The starting design is a nanobody that sits against a CBS domain-containing protein from Synergistales, using all three of its binding loops, the CDRs. Every structure and binding outcome here is a computed prediction, and none comes from an experiment.

Target sequence: MDIVAQDLMQKDLTVLLKDDLVIDAVKMFYIHKVTGVPVIEGDWHLVGFISESDILKATLPTYLEAITSSAFLSKEGELIFFDKIHDIGLKRVEEFMTKEVIYVDPTTSLISVVDLMMRKRVKRLPVVENGRFVGMIDRCAFCEFLMERGVLSE

Starting nanobody: QVQLVESGGGLVQTGDSLRLSCAASGRTFSFYTMGWFRQAPGKERELVAAIRLSGASAYYADFAKGRFTISRDNAKNMLYLRMSSLKPEDTAVYYCAASKGGRKLPSPSDVDYWGQGTQVTVSS

Here is the predicted structure of the unmutated complex.
């Protein structure tokens, strides 16, 4: 049984361009009910991945700021937090995205895909061919593929 | 549900400029990648330009680069196409298009809502 990443991947691709704004990322998380979206440039070249965590980390104070500003976890801190989210929302996704993206190629075996997703604790895994983003795998697609091919429905 | 209404088409001469407008109904305009497509007689509908949700990113077909500018006003639910240095081969029906956000470069099959189209005719 030669099941590979190409067999598991979704081709309905939701992406951000590196020059899109952070608010566009937030809208896409909301619209598509996902926690992260791949970032591309040019002709589908994968250059990053931006997540809710990336955005939230950018809004929280550094350790030193937290030590010197006891007010952050108060009412005043909430106002600063929302002001910071607003300001970050107007910035480009490339400023906050993760550049070291974990991905596989279309020929990567099913077992290698599963192993990678478990070891790296990723829910969504980009599929890349010659630097070009071509598909996305999530864990639900894996389960659906097993059922559709009759592996577990005997 | 989104309704799209184009305006601004007409007859112009080679080298002229023209601005197309598209009025969108609906409270979620800013959640759509908006685009302009065109269709000349006997040809398939083709992408002219598209603009992302906030308007920060736009992309253009090769024939439009340097001559056409797409823009949007999310407060007014308006999409625009400014066309300059028009040529007779730009003669076509121009369609406003909306695709639910985050989709790849739109093809006609990626479009969720179309306008009725507006005719642009460029005479020599």
């Amino acid at each position: 049984m030669d099941i590979v990443a190409q067999d598991l991947m979704q081709k309905d691709l939701t992406v951000l361009l590196k020059d899109d704004l952070v608010i566009d990322a937030v809208k896409m998380f909301y619209i598509h009910k996902v926690t992260g979206v791949p970032v591309i440039e040019g002709d589908w070249h994968l250059v990053g991945f931006i997540s809710e965590s990336d955005i939230l980390k950018a809004t929280l104070p550094t350790y030193l700021e937290a030590i010197t500003s006891s007010a952050f976890l108060s009412k005043e801190g909430e106002l600063i937090f929302f002001d910071k989210i607003h300001d970050i929302g107007l910035k480009r996704v490339e400023e906050f995205m993760t550049k070291e993206v974990i991905y596989v190629d279309p020929t990567t075996s099913l077992i290698s895909v599963v192993d990678l997703m478990m070891r790296k604790r990723v829910k969504r895994l980009p599929v890349v061919e010659n630097g070009r983003f071509v598909g996305m795998i999530d864990r639900c697609a894996f389960c659906e593929f097993l059922m559709e091919r009759g592996v577990l429905s005997e | 549900q989104v309704q799209l209404v184009e305006s601004g088409g007409g007859l112009v001469q080679t080298g002229d400029s023209l601005r197309l407008s598209c009025a969108a109904s609906g409270r979620t305009f800013s959640f759509y990648t908006m685009g302009w497509f065109r269709q000349a007689p006997g040809k398939e509908r083709e992408l002219v330009a598209a603009i992302r949700l906030s308007g920060a990113s736009a992309y253009y077909a090769d024939f439009a680069k340097g001559r056409f500018t797409i823009s949007r006003d999310n407060a007014k639910n308006m999409l625009y196409l400014r066309m300059s240095s028009l040529k007779p081969e730009d003669t076509a029906v121009y369609y406003c298009a909306a695709s639910k956000g985050g989709r790849k470069l739109p093809s006609p099959s990626d479009v969720d809502y179309w306008g009725q189209g507006t005719q642009v005719t460029v005479s020599s």

Residues are numbered sequentially along each chain, without an antibody scheme. CDR1 rests on a target helix bearing Lys27, Tyr30 and Ile31. CDR2 hydrogen-bonds to the target's acidic Asp20 and Asp24, while CDR3 reaches its Asp12, Val15, His32 and Trp44. Each candidate is made from the parent, the best design so far, and compared with it.

## Candidate 1: R52K and S57E

Binder Arg52 forms a salt bridge with target Asp20 and hydrogen-bonds to the Val15 backbone. Ser57 also bonds to Asp20. With both swapped, the candidate is predicted to bind far worse and has no reliable pose. Lysine may not reproduce arginine's spread of bonds, and glutamate probably repels Asp20.

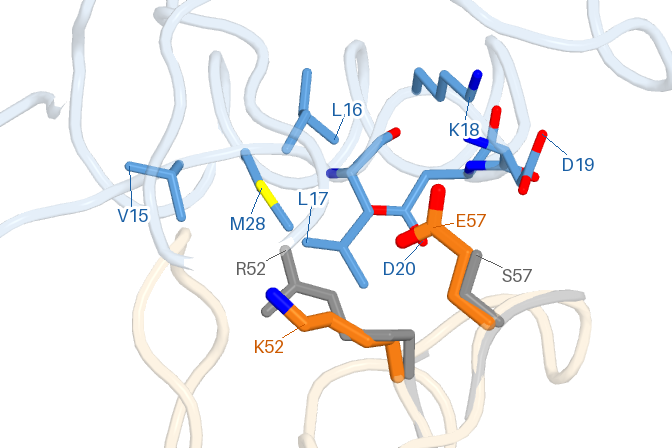
R52K and S57E overlaid on the parent's pose near target Val15 and Asp20, with old side chains gray, new ones orange and target residues blue. Each close-up shows one of several predicted models, with close polar atoms joined by dashes; some don't hold up in repeat predictions, and the text doesn't count them.

## Candidate 2: S30W and G102Q

Both binder residues bond through their backbones, Ser30 to target Lys27 and Gly102 to target Val15. Predicted binding is much worse, and the placement becomes uncertain. Larger side chains may prevent such close backbone approaches.

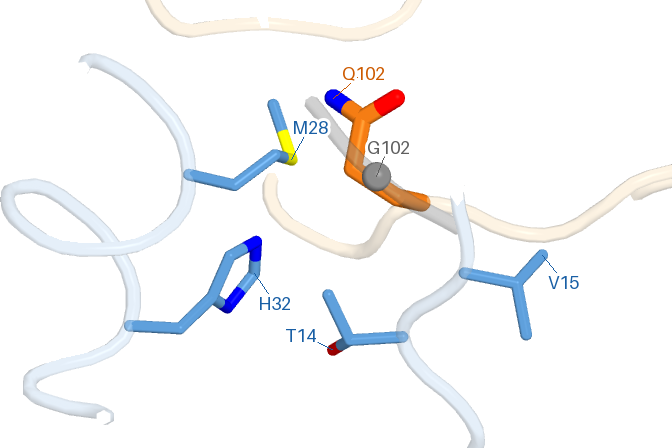
G102Q beside target Val15, Met28 and His32.

## Candidate 3: G101N and K104R

In CDR3, the Gly101 backbone bonds to target His32, and Lys104 lies against target Trp44. This pair is predicted to bind worse. Both contacts survive, Asn101 also leans on His32, and Arg104 bonds to the target's Gly42 backbone. However, binder Gly102 loses its bond to Val15, suggesting a costly shift of the loop.

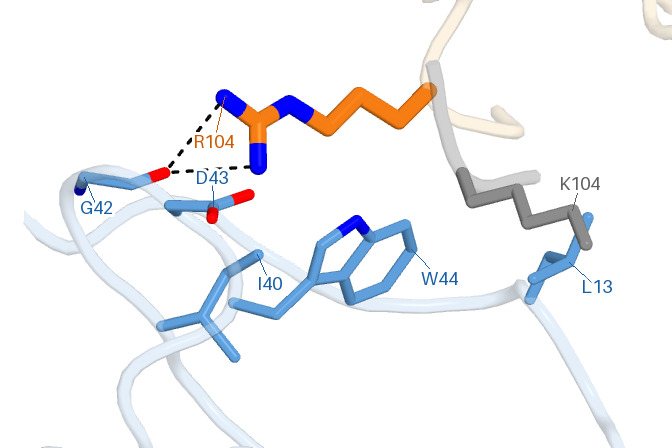
K104R near target Gly42 and Trp44.

## Candidate 4: A56I and S57I

Binder Ala56 touches target Leu21, next to where Ser57 bonds to Asp20. Two isoleucines here are predicted to make binding far worse. No dependable pose emerges, perhaps because branched side chains crowd the turn and cannot replace serine's hydroxyl.

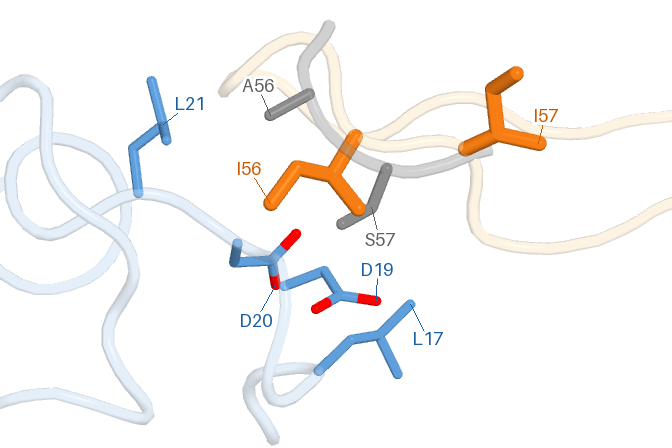
A56I and S57I overlaid on the parent's pose, by target Asp20 and Leu21.

## Candidate 5: L53F and G101D

These swaps replace Leu53, which rests against target Lys27, and Gly101, the partner of target His32. The candidate is expected to bind much worse, with its contacts unresolved. The ring may fit poorly, or CDR3 may need glycine's flexibility.

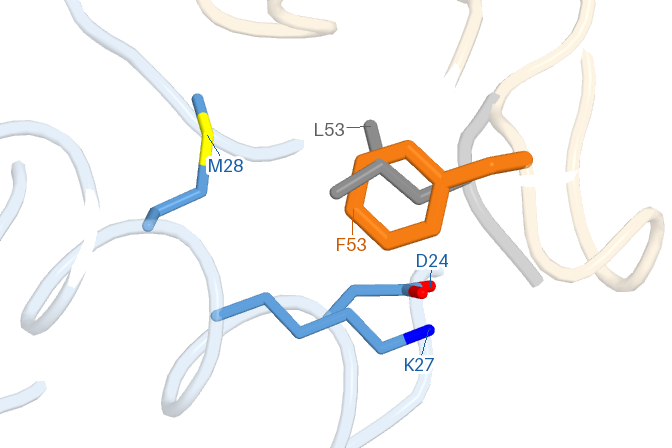
L53F among target Asp24, Lys27 and Met28.

## Candidate 6: G101H and L105R

Gly101, bonded to target His32, now changes alongside Leu105, which has no lasting target contact. The prediction is far worse binding, without a settled pose. A preference for glycine would fit all three swaps at 101, though each has a companion that could be responsible.

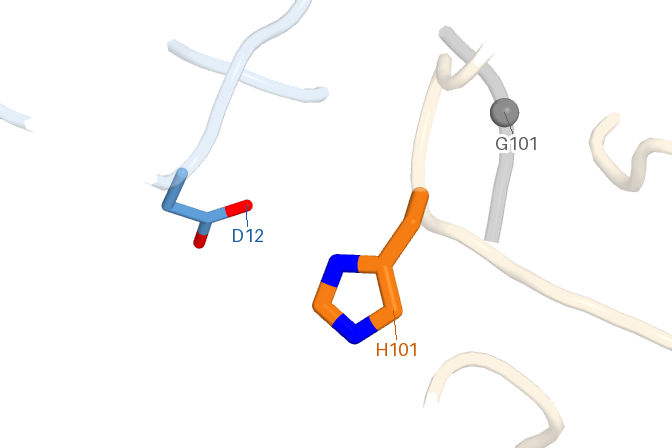
G101H overlaid on the parent's pose, with target Asp12.

## Candidate 7: F31G and R103F

Binder Phe31 covers target Lys27, Tyr30 and Ile31, while Arg103 pairs with target Asp12. Replacing both is predicted to leave binding much worse. No clear arrangement results, plausibly because a nonpolar patch and a salt bridge disappear together.

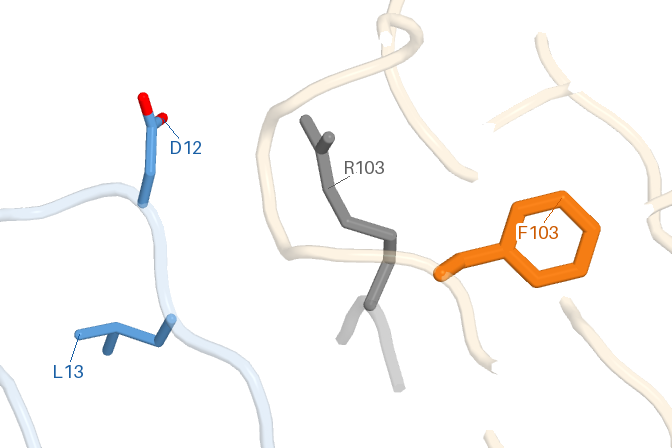
R103F next to target Asp12 and Leu13.

## Candidate 8: F31L and Y59V

Here Phe31, on the target helix, is swapped along with Tyr59, which only grazes target Leu17. The candidate is predicted to bind about as well as the parent, which is kept. Leu31 touches the same three helix residues, Val59 still grazes Leu17, and binder Lys100 gains a backbone bond to target His32. Position 31 seems to need nonpolar bulk more than an aromatic ring.

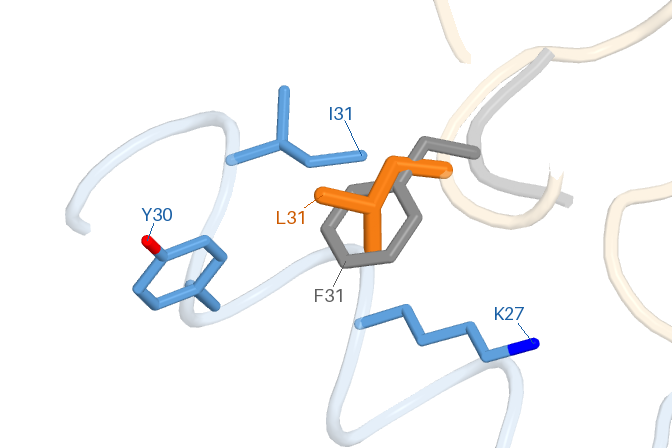
F31L against target Lys27, Tyr30 and Ile31.

## Candidate 9: L53T and R103G

In the parent, Leu53 meets target Lys27 and Arg103 bridges to target Asp12. Computed binding turns far worse, and no pose is trustworthy. Threonine probably covers less of the lysine's hydrocarbon stem, while glycine removes a charge and may loosen CDR3.

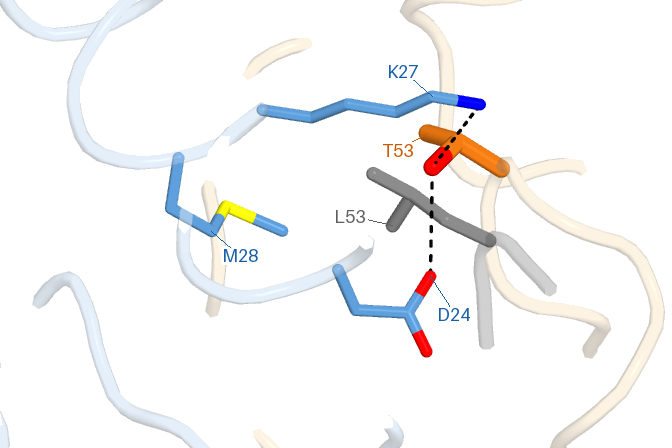
L53T near target Asp24 and Lys27.

## Candidate 10: F31H and S54Q

Phe31 lies on the target helix, and Ser54 bonds to target Asp24 through both backbone and side chain. This candidate is predicted to bind much worse and cannot be placed reliably. Histidine may be too polar for the helix patch, and glutamine too long for serine's paired bonds.

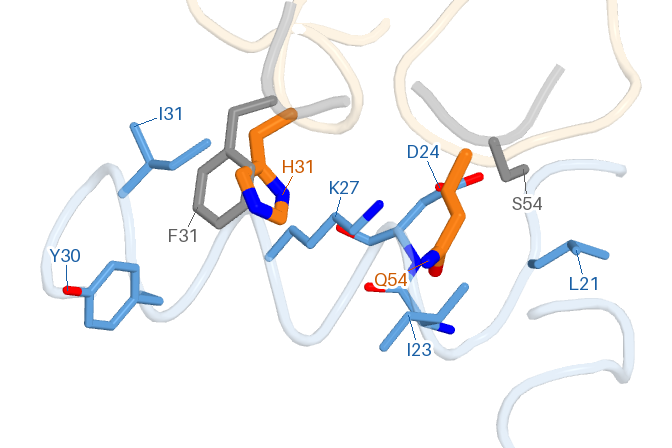
F31H and S54Q overlaid on the parent's pose, by target Asp24, Tyr30 and Ile31.

## Candidate 11: L53D and S57H

Within CDR2, Leu53 contacts target Lys27 and Ser57 holds target Asp20. Far worse binding is predicted, with no convincing pose. Aspartate could in principle pair with Lys27, but it sacrifices nonpolar surface and may repel target Asp24. Histidine may overfill position 57.

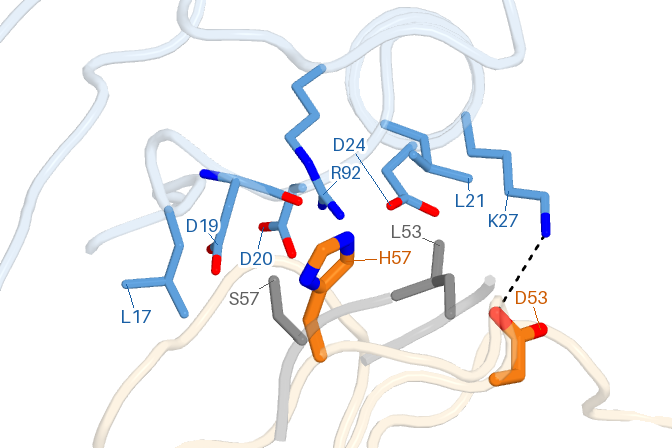
L53D and S57H with target Asp20, Asp24 and Lys27.

## Candidate 12: S57N and K104M

The swaps fall on Ser57, bonded to target Asp20, and Lys104, lying along target Trp44. The candidate is predicted to bind better and becomes the parent. Asn57 bonds to target Asp19 and Asp20 and touches Leu17, while Met104 nestles against target Val15, Leu17 and Trp44. Uncharged, flexible methionine plausibly suits this hydrophobic patch, although either swap could supply the gain.

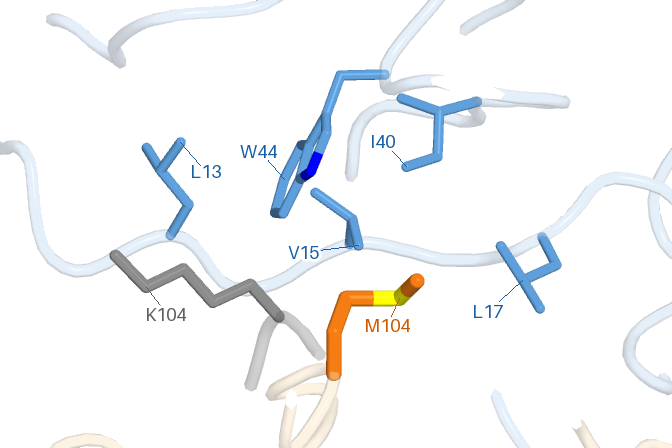
K104M among target Val15, Leu17 and Trp44.

## Candidate 13: N57S and S99A

Asn57, bonded to target Asp19 and Asp20, returns to serine, and Ser99, with no persistent target contact, becomes alanine. Predicted binding is far better, so both swaps carry forward.

Ser57 bonds to the backbones of both aspartates and to the Asp20 side chain. In CDR3, Arg103 and Pro106 now touch target Leu13, and Met104 forms a backbone bond with it. The bond from Gly102 to target Val15 and the salt bridge from Arg103 to target Asp12 are lost. Ala99 still makes no steady contact, so it may act by reshaping the loop, but it is never tested alone.

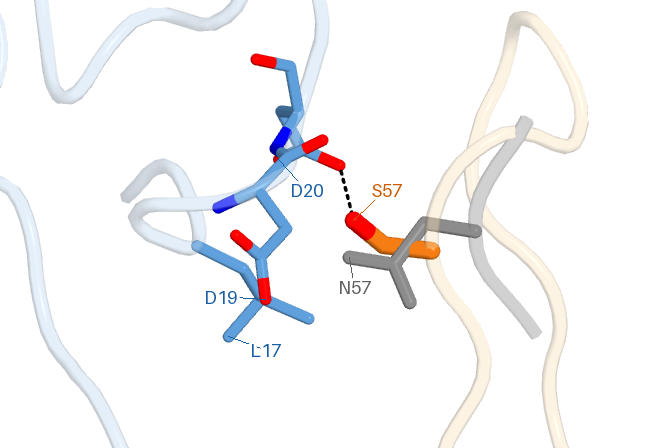
N57S beside target Leu17, Asp19 and Asp20.

## Candidate 14: S54M and S57H

The new parent's Ser54 bonds to target Asp24, and its Ser57 to target Asp19 and Asp20. Without these serines, the nanobody is predicted to bind far worse. Its position is unresolved, and the likely cause is added bulk where short hydrogen bond donors fit.

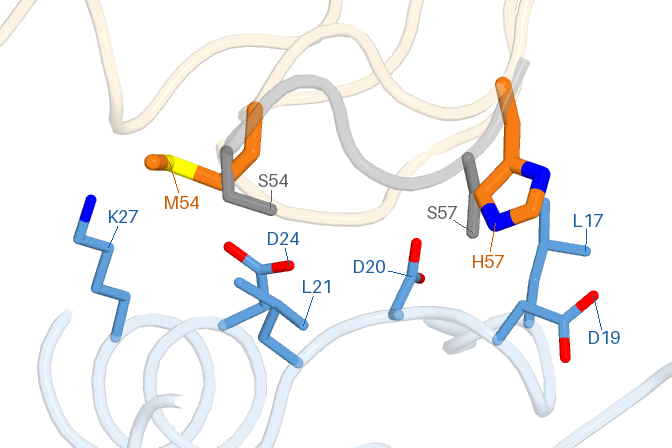
S54M and S57H near target Asp19, Asp20 and Asp24.

## Candidate 15: L53A and D110G

Leu53 leans on target Lys27, while this parent's Asp110 pairs with target Lys11 and touches Leu13. Binding is expected to be much worse, and no firm pose appears. Trimming both side chains probably removes support from two loops at once.

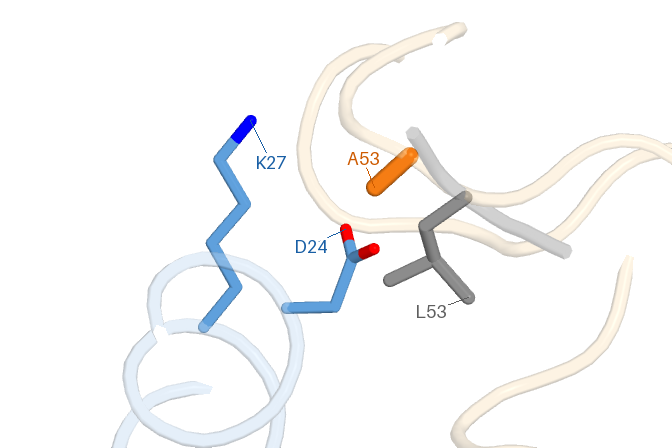
L53A by target Asp24 and Lys27.

## Candidate 16: A56V and M104R

Ala56 touches target Leu21, and Met104 occupies the target's Val15, Leu17 and Trp44 patch. This candidate is predicted to bind far worse. Val56 keeps its contact, while Arg104 meets target Ile40, Gly42 and Trp44 but leaves Val15 and Leu17. Binder positions 104, 106 and 110 all lose target Leu13, although Gly102 regains its Val15 bond. As in candidate 3, arginine reaches for the Gly42 backbone, perhaps pulling CDR3 out of place.

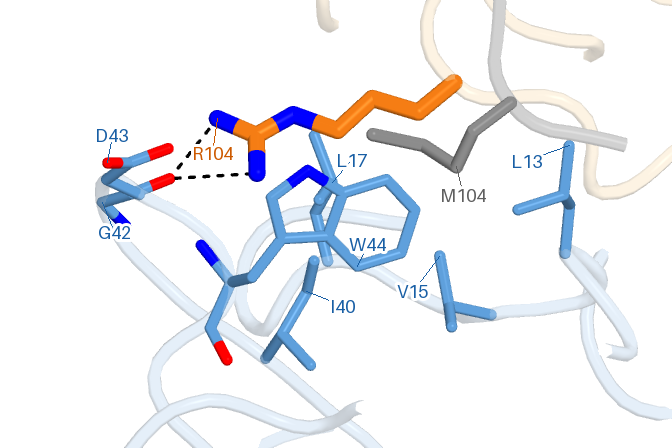
M104R with target Leu13, Ile40, Gly42 and Trp44.

## What the target wants

The best design is candidate 13, which differs from the start only by S99A and K104M and is predicted to bind far better, with a confidently modelled interface.

Final nanobody: QVQLVESGGGLVQTGDSLRLSCAASGRTFSFYTMGWFRQAPGKERELVAAIRLSGASAYYADFAKGRFTISRDNAKNMLYLRMSSLKPEDTAVYYCAAAKGGRMLPSPSDVDYWGQGTQVTVSS

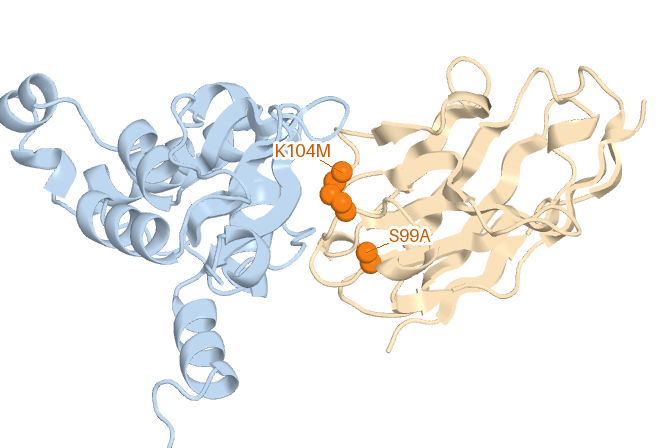
The final complex, with the target pale blue, the binder pale orange, and the Ala99 and Met104 side chains as orange spheres.

Because the swaps come in pairs, preferences at single positions are inferences. Against the target helix, the predictions favor nonpolar side chains: phenylalanine or leucine at binder position 31, and leucine at 53. Around target Asp19, Asp20 and Asp24, they favor binder Arg52, a small Ala56, and compact hydrogen bond donors, namely Ser54 and Ser57, with asparagine tolerated at 57.

In CDR3, they favor keeping Gly101, Gly102 and Asp110, and combining Ala99 with a hydrophobic Met104, so that the loop lies along target Leu13 and covers Val15, Leu17 and Trp44. They argue against extra bulk or negative charge in the CDR2 turn, arginine at 104, and trimming the side chains that cover the helix.